Sequence changes in a minibinder for a Nocardia DUF4254 protein

The target was the DUF4254 domain-containing protein from Nocardia.

Target sequence: MLARVTLRRTVIPDWHELLAAFCGHIGEQPGTHPVTRCAFALAQLHLVSQGHPQHAGEIDGVRAELIADIDEWVRRNVPRAAQRRGSFGTAVDRMAAAQVHASTVLRTAASASDERVHTAWHRLATLADAWNDRIHGLA

Starting binder sequence: MSEEEERKRLFERLKELLEEVKDQIKEFGGDRRNGKNREEVREIIEEADEEYEEIEEKFKNGDPDALYDLQFLIEELFILLFRLI

Predicted starting complex, target first:
Amino acid sequence: MLARVTLRRTVIPDWHELLAAFCGHIGEQPGTHPVTRCAFALAQLHLVSQGHPQHAGEIDGVRAELIADIDEWVRRNVPRAAQRRGSFGTAVDRMAAAQVHASTVLRTAASASDERVHTAWHRLATLADAWNDRIHGLA
Amino acid sequence: MSEEEERKRLFERLKELLEEVKDQIKEFGGDRRNGKNREEVREIIEEADEEYEEIEEKFKNGDPDALYDLQFLIEELFILLFRLI
């Protein structure tokens, strides 16, 4: 019991868990971390946005609410000093957008050696490293 | 094109991309200046091959998670590739 409470109190999902949520592998199961649930939803909204630009205003509104939800969770569960790097919700949203873009490019490219594939995945990897640096400072 | 035909086409394309990213990782691991990186690369490839065998069996059994698992494996490998260099 106490070990489970301690882990929940101090643990923010790393890039690996967020990636699993972005690609739809997790995020809807009972017990999923609140930030991970938001990450799943953000990636779905970016995917829908690609196909339905006419809904951009509504989608932007729902994304803003999810970003705020992540920031509220962080505000309540993460020490204030660790929050100096700006919005955690915005960081997750950028990673979600980058993953959806990278996945789309990979799916439509002739090969993994395509420069557009390389560029898209390098950006996602950079955002993932920045995320881990951010959360590593919390541990 | 039927939903099942599209599903099979996507799986085969992802399998091709998996092999391409594995080849890029192996090419990086061919650098003999750092034996520790070479061993890490071999372990990554072995683990990826084991995961792929499980994914392929899921796909043959009609498990809807197989495509997500394969995409996730490819994405993990791409991020690891850029973290290695």

All structures and binding outcomes described here were predicted computationally rather than measured.

1. Replacing I with V at position 79 produced tighter predicted binding than the starting sequence. On the binder's third helix, I79 had rested against target W15, L19, W121, L124 and A125. Valine kept all but L19, while binder L80 gained contact with target W15, and binder D69 and F72 packed against target H25. The smaller hydrophobic side chain may have let the helix settle more snugly. This variant became the parent sequence.

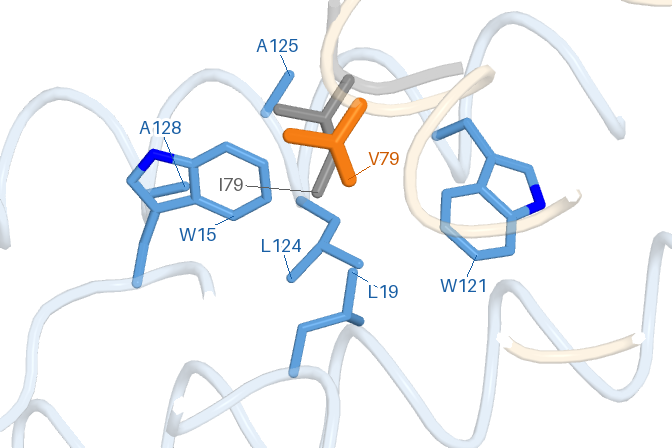
I to V at position 79, with the old side chain gray, the new one orange, and target W15, L19, W121, L124 and A125 blue. Throughout, dashed lines are the polar contacts of just the one model drawn; the text goes by what most predictions agree on, which may be fewer bonds.

2. The variant with F to T at position 72 showed greatly reduced predicted binding. The phenylalanine ring, on the third helix, had covered target H16, L19, A20, C23 and H25, whereas threonine only grazed W15, H16 and L19. The binder shifted, and its E20 and Q24 lost their hydrogen bonds to the backbone of target A112. Threonine was probably too small to anchor this patch.

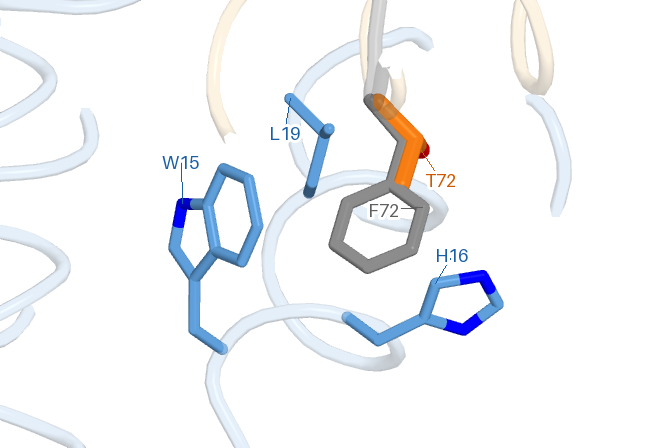
F to T at position 72 near target W15, H16 and L19, with the old binder laid onto the new pose.

3. Q to V at position 24 and E to Y at position 76, applied together, yielded a far looser binder in the prediction. In the parent sequence, Q24 on the first helix hydrogen-bonded to target H118 and the A112 backbone, and E76 on the third helix to target H16. The variant could not be placed reliably on the target, so neither replacement could be singled out.

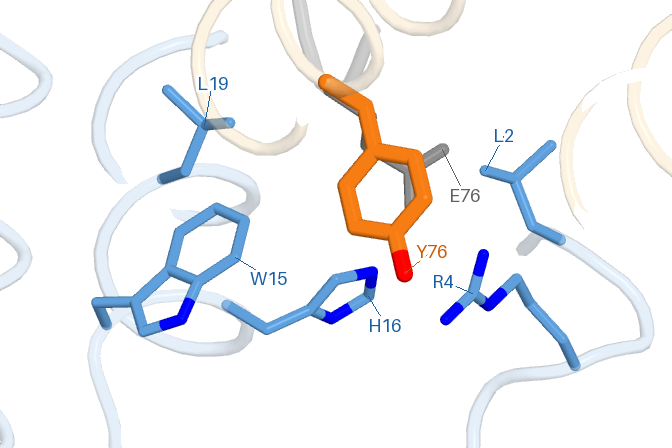
E to Y at position 76, with target L2, R4, W15, H16 and L19.

4. L to F at position 80 and R to D at position 83 likely made the modelled binder much looser than the parent sequence. Both original third-helix residues had touched target W15, and R83 had formed a salt bridge with target D129. Neither new residue held a lasting contact, and the binder moved. Aspartate may have been repelled by D129, or phenylalanine may have fitted poorly.

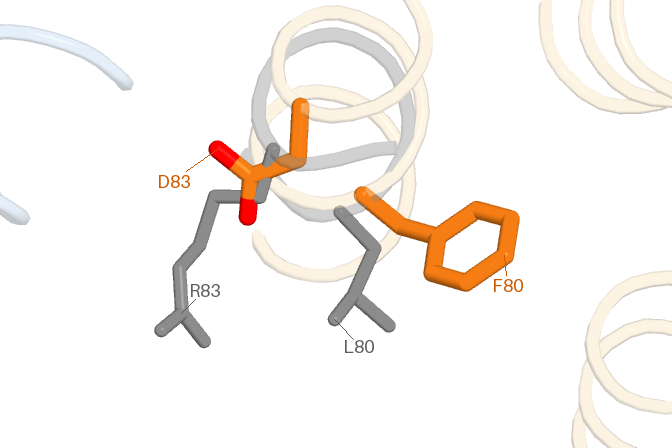
R to D at position 83 and L to F at position 80, with the old binder laid onto the new pose.

5. In the variant with L to E at position 10 and Q to L at position 24, the binder's predicted hold was stronger. Position 10, on the first helix, had no persistent target contact before or after. L24 traded glutamine's hydrogen bonds for packing against target A112, while binder L17 gained contact with that alanine and binder E20 with target S111. Leucine plausibly suited the small nonpolar surface, although its contribution was not isolated. Both replacements were carried forward.

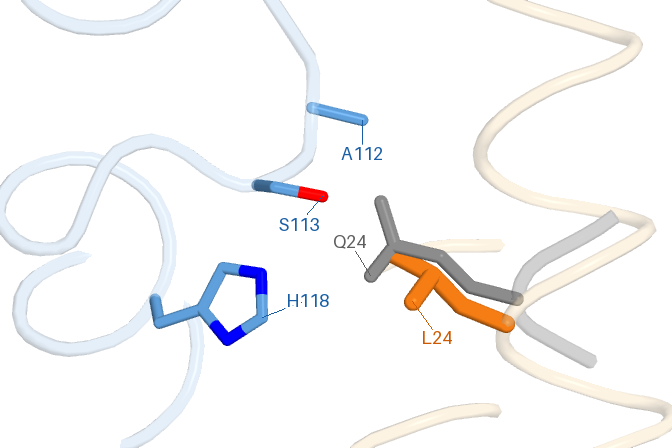
Q to L at position 24, with target A112, S113 and H118.

6. Y to K at position 68, D to E at position 69 and R to Q at position 83 were evaluated together, and the resulting binder was predicted to be tighter. Along the third helix, K68 brushed target G24 instead of H25, and the longer E69 packed against H25, which aspartate had scarcely reached. Q83 exchanged the salt bridge with target D129 for a hydrogen bond and stayed against W15. Binder E40 also gained a salt bridge with target R4. The credit could not be divided, and all three replacements entered the parent sequence.

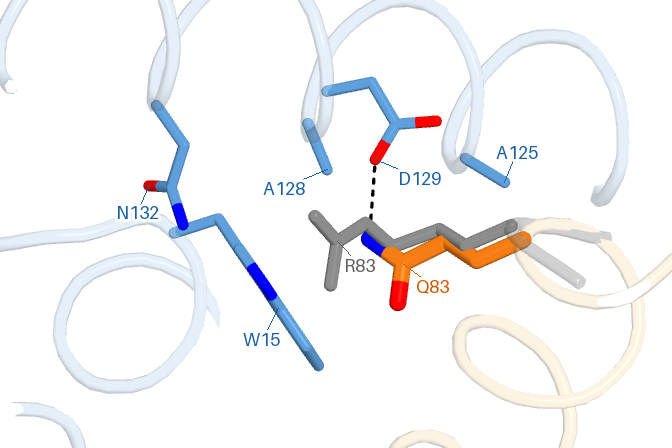
R to Q at position 83, with target W15, A125, A128, D129 and N132.

7. F to T at position 72, made in this new parent sequence, produced weaker predicted binding. Phenylalanine had spanned target M1, H16, L19, A20 and H25, but threonine reached only A20. Contacts with target L2 and R4 disappeared too, suggesting that the ring helped position neighboring parts of the interface.

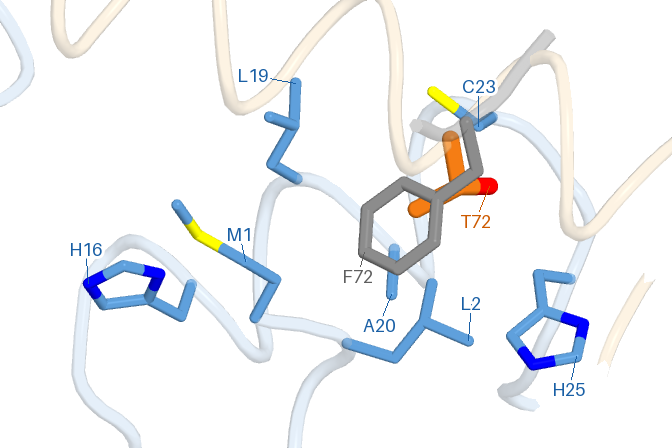
F to T at position 72, with target M1, H16, L19, A20 and H25.

8. The variant with E to D at position 51 and F to Y at position 82 showed essentially unchanged predicted binding. On the second helix, the shorter D51 still touched target M1 but lost the hydrogen bond to its backbone. On the third, Y82 preserved the ring's packing against target H118, W121 and H122 and added a hydrogen bond to H118. Neither replacement was kept.

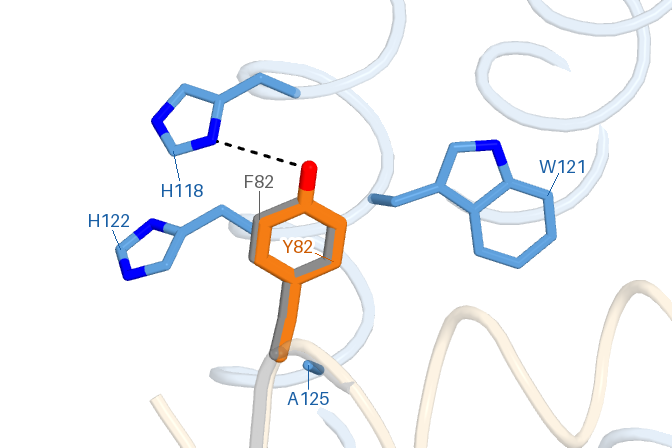
F to Y at position 82, with target H118, W121, H122 and A125.

9. L to H at position 17 yielded a binder predicted to be about equivalent to the parent sequence. Both side chains lay against target L106 from the first helix, so this contact apparently tolerated a more polar residue. Leucine was retained.

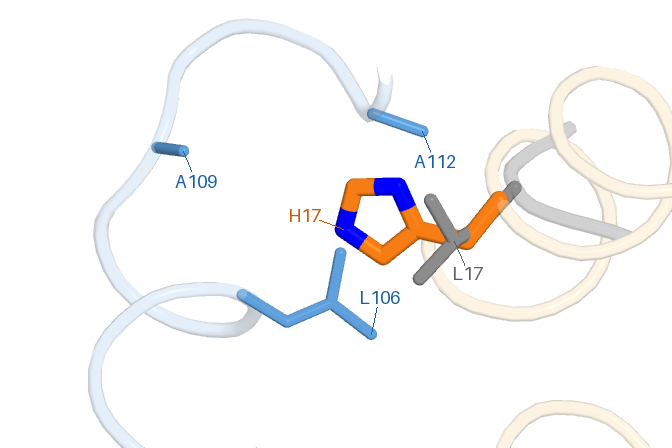
L to H at position 17, with target L106, A109 and A112.

10. L to Q at position 14 and N to D at position 34 likely made the modelled binder neither tighter nor looser. Neither position, on the first helix and in a loop respectively, engaged the target consistently before or after, which probably explained the indifference. The parent sequence stood.

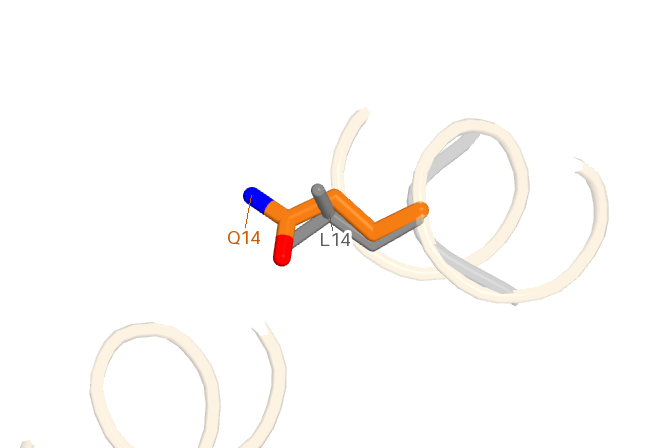
L to Q at position 14, with no target residue near enough to draw.

11. With L to Q at position 14, L to H at position 17 and F to Y at position 82, the predicted hold was about the same. Binder Q14 stayed off the interface, H17 touched target L106, and Y82 again hydrogen-bonded to target H118. Combining tolerated replacements brought no evident gain, and none was adopted.

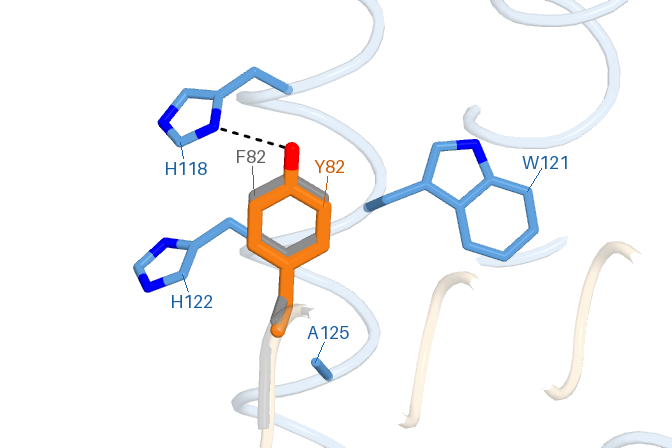
F to Y at position 82, beside target H118, W121, H122 and A125.

12. When E to K at position 75 was evaluated, the resulting binder was predicted to be far looser. From the third helix, E75 had packed against target L19, C23 and W121 while hydrogen-bonding to Q99 and S103. No dependable bound arrangement emerged with lysine. Its amine reverses the charge and cannot accept hydrogen bonds as a carboxylate does, which probably made it a poor match here.

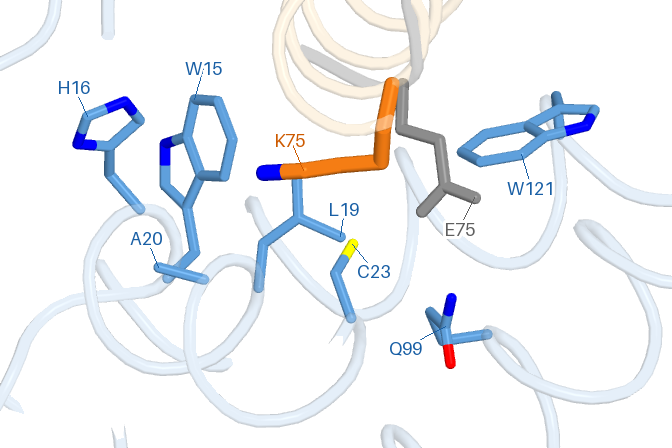
E to K at position 75, laid onto the earlier design's pose, with target L19, C23, Q99 and W121.

13. E to Q at position 20, E to D at position 51 and F to Y at position 82 produced virtually unaltered predicted binding. On the first helix, Q20 lost contact with target S111 but kept the hydrogen bond to the A112 backbone, which evidently needed no charge. Binder D51 hydrogen-bonded to the backbone of target M1, and binder Y82 to target H118. The parent sequence was retained.

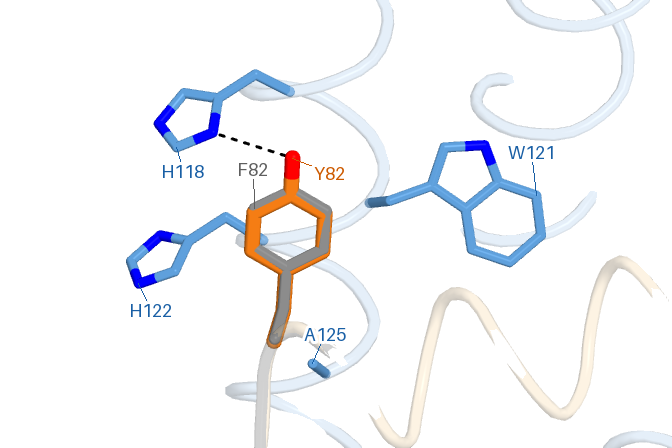
F to Y at position 82, shown with target H118, W121, H122 and A125.

14. The variant with F to M at position 72 showed reduced predicted binding. Methionine kept target A20 and H25 but gave up M1, H16 and L19, and binder E40 and I44 lost target R4. Together with the threonine variants, this suggested that the site favored a broad ring and that hydrophobicity alone was insufficient.

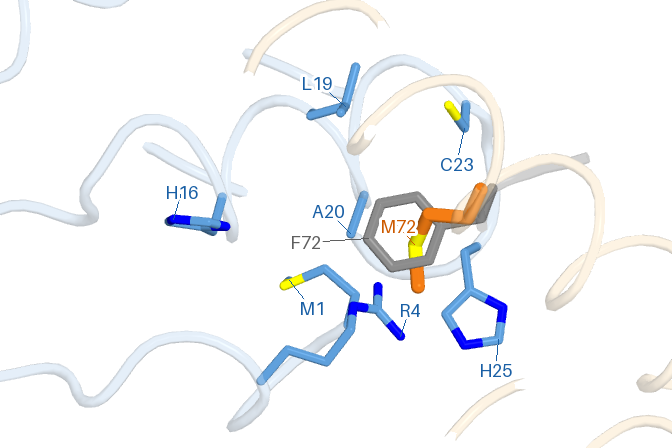
F to M at position 72, with target M1, H16, L19, A20 and H25.

15. E to Q at position 20, E to D at position 51 and E to S at position 75 yielded a much looser binder in the prediction. Binder Q20 held on to target A112, but D51 lost steady contact. Binder S75 still touched target L19 and W121, yet made no hydrogen bonds to Q99 or S103. Because the first two replacements had been tolerated in variant 13, the short serine was the likeliest cause.

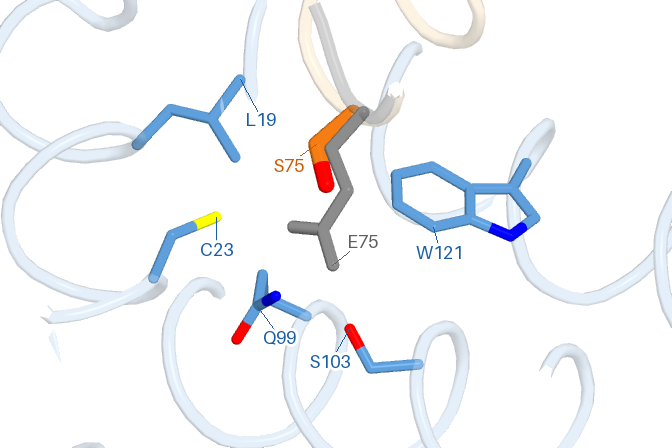
E to S at position 75, with target L19, C23, Q99, S103 and W121.

16. V to M at position 79 and F to L at position 82 likely made the modelled binder looser. M79 touched the same target residues as valine, whereas L82 lost target H118 and H122, kept W121 and gained A125. Binder L80 and Q83 both lost target W15. Either the missing ring or extra bulk at position 79 could have been responsible.

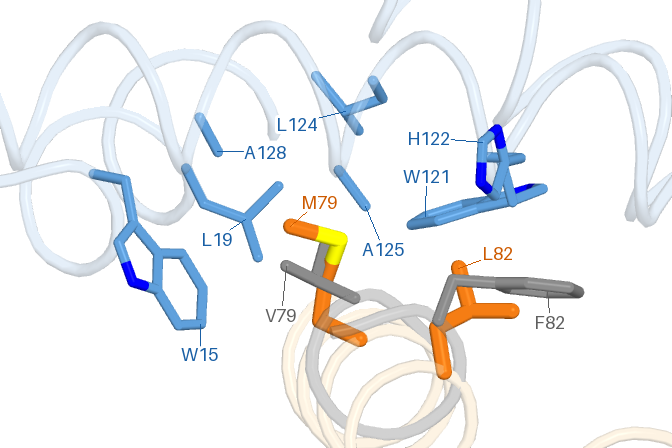
V to M at position 79 and F to L at position 82, with target W15, W121, H122, L124 and A125.

17. With E to K at position 20, K to N at position 68 and L to I at position 80, the predicted hold was far weaker. Binder E20 had engaged target S111 and A112, K68 had skimmed target G24, and L80 had rested on target V5 and W15. The variant's placement was too uncertain for contacts to explain the loss.

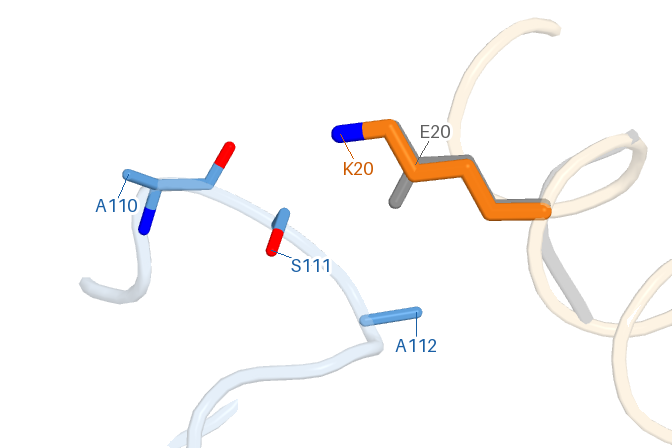
E to K at position 20, laid onto the earlier design's pose, with target A110, S111 and A112.

18. K to W at position 68 and F to V at position 82 were evaluated together, giving a binder predicted to be far looser. W68 packed against target C23, G24 and H25 and hydrogen-bonded to the C23 backbone. V82, however, lost target H118 and W121, and binder L24, E69 and E75 each lost packing. Valine may have left a gap, or tryptophan may have displaced its neighbors.

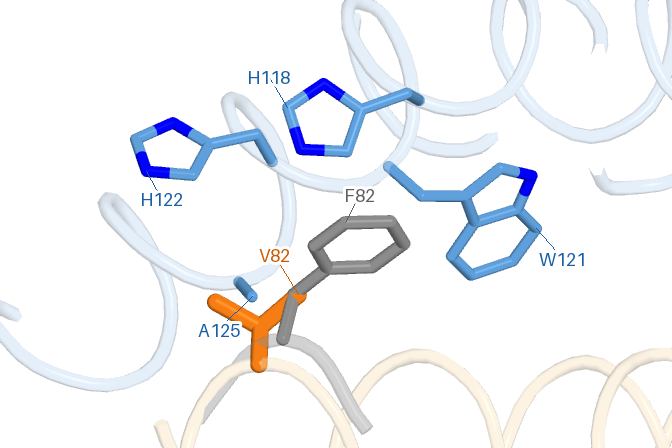
F to V at position 82, with target H118, W121, H122 and A125.

19. E to T at position 43, E to A at position 47 and E to L at position 76 produced roughly unaltered predicted binding. On the second helix, position 43 remained out of steady contact, and A47 traded a hydrogen bond to the target R4 backbone for packing against L2. Binder L76 lost hydrogen bonds to target L2 and H16 but lay against L2, W15 and L19. New nonpolar packing may have offset the lost polar contacts, including binder E40's salt bridge. The parent sequence stayed as it was.

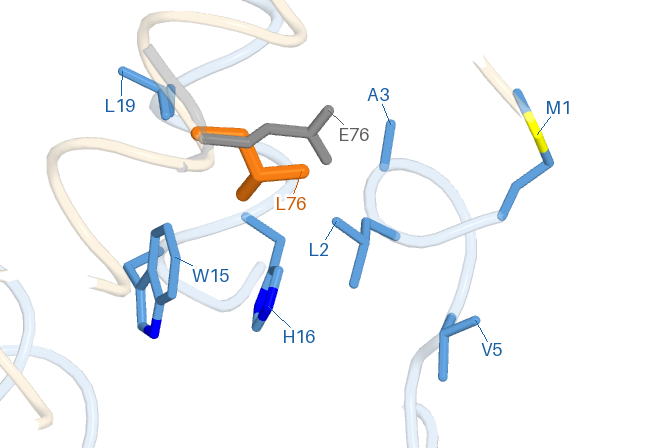
E to L at position 76, with target L2, W15, H16 and L19.

The best design was variant 6, predicted to bind far better than the start, with a confidently modelled interface. It carried L to E at position 10, Q to L at position 24, Y to K at position 68, D to E at position 69, I to V at position 79 and R to Q at position 83.

Final binder sequence: MSEEEERKREFERLKELLEEVKDLIKEFGGDRRNGKNREEVREIIEEADEEYEEIEEKFKNGDPDALKELQFLIEELFVLLFQLI

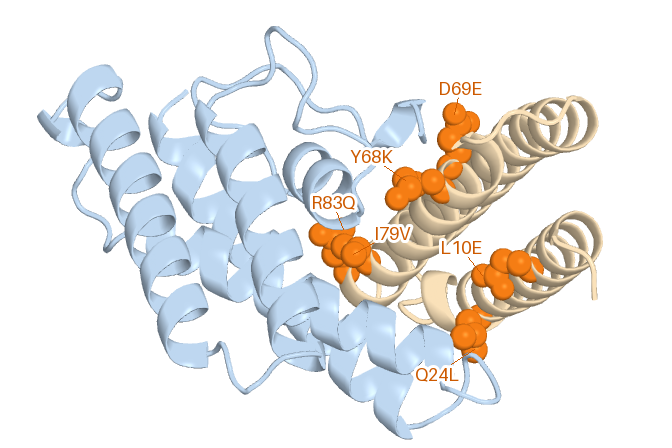
The final complex, with the target pale blue, the binder pale orange and side chains differing from the start as orange spheres.

The predictions favored an interface carried mainly by the binder's third helix. The clearest preferences were for phenylalanine at position 72, spread over target H16, L19, A20 and H25; glutamate at 75, reaching target Q99 and S103; and compact, hydrophobic valine at 79, against target W15 and W121. An aromatic residue at 82, either F or Y, also appeared favored, although that evidence came from combined replacements.

Around this core, the favored design placed L24 against target A112, E69 against target H25 and Q83 beside target D129. The predictions tolerated histidine at binder position 17, glutamine at 20 and leucine at 76. They argued against threonine or methionine at 72 and lysine at 75 and, less directly, against serine at 75, loss of the ring at 82 and an acidic residue at 83. Both variants that replaced L80 fared much worse, though always alongside other changes, leaving leucine the safer predicted choice there.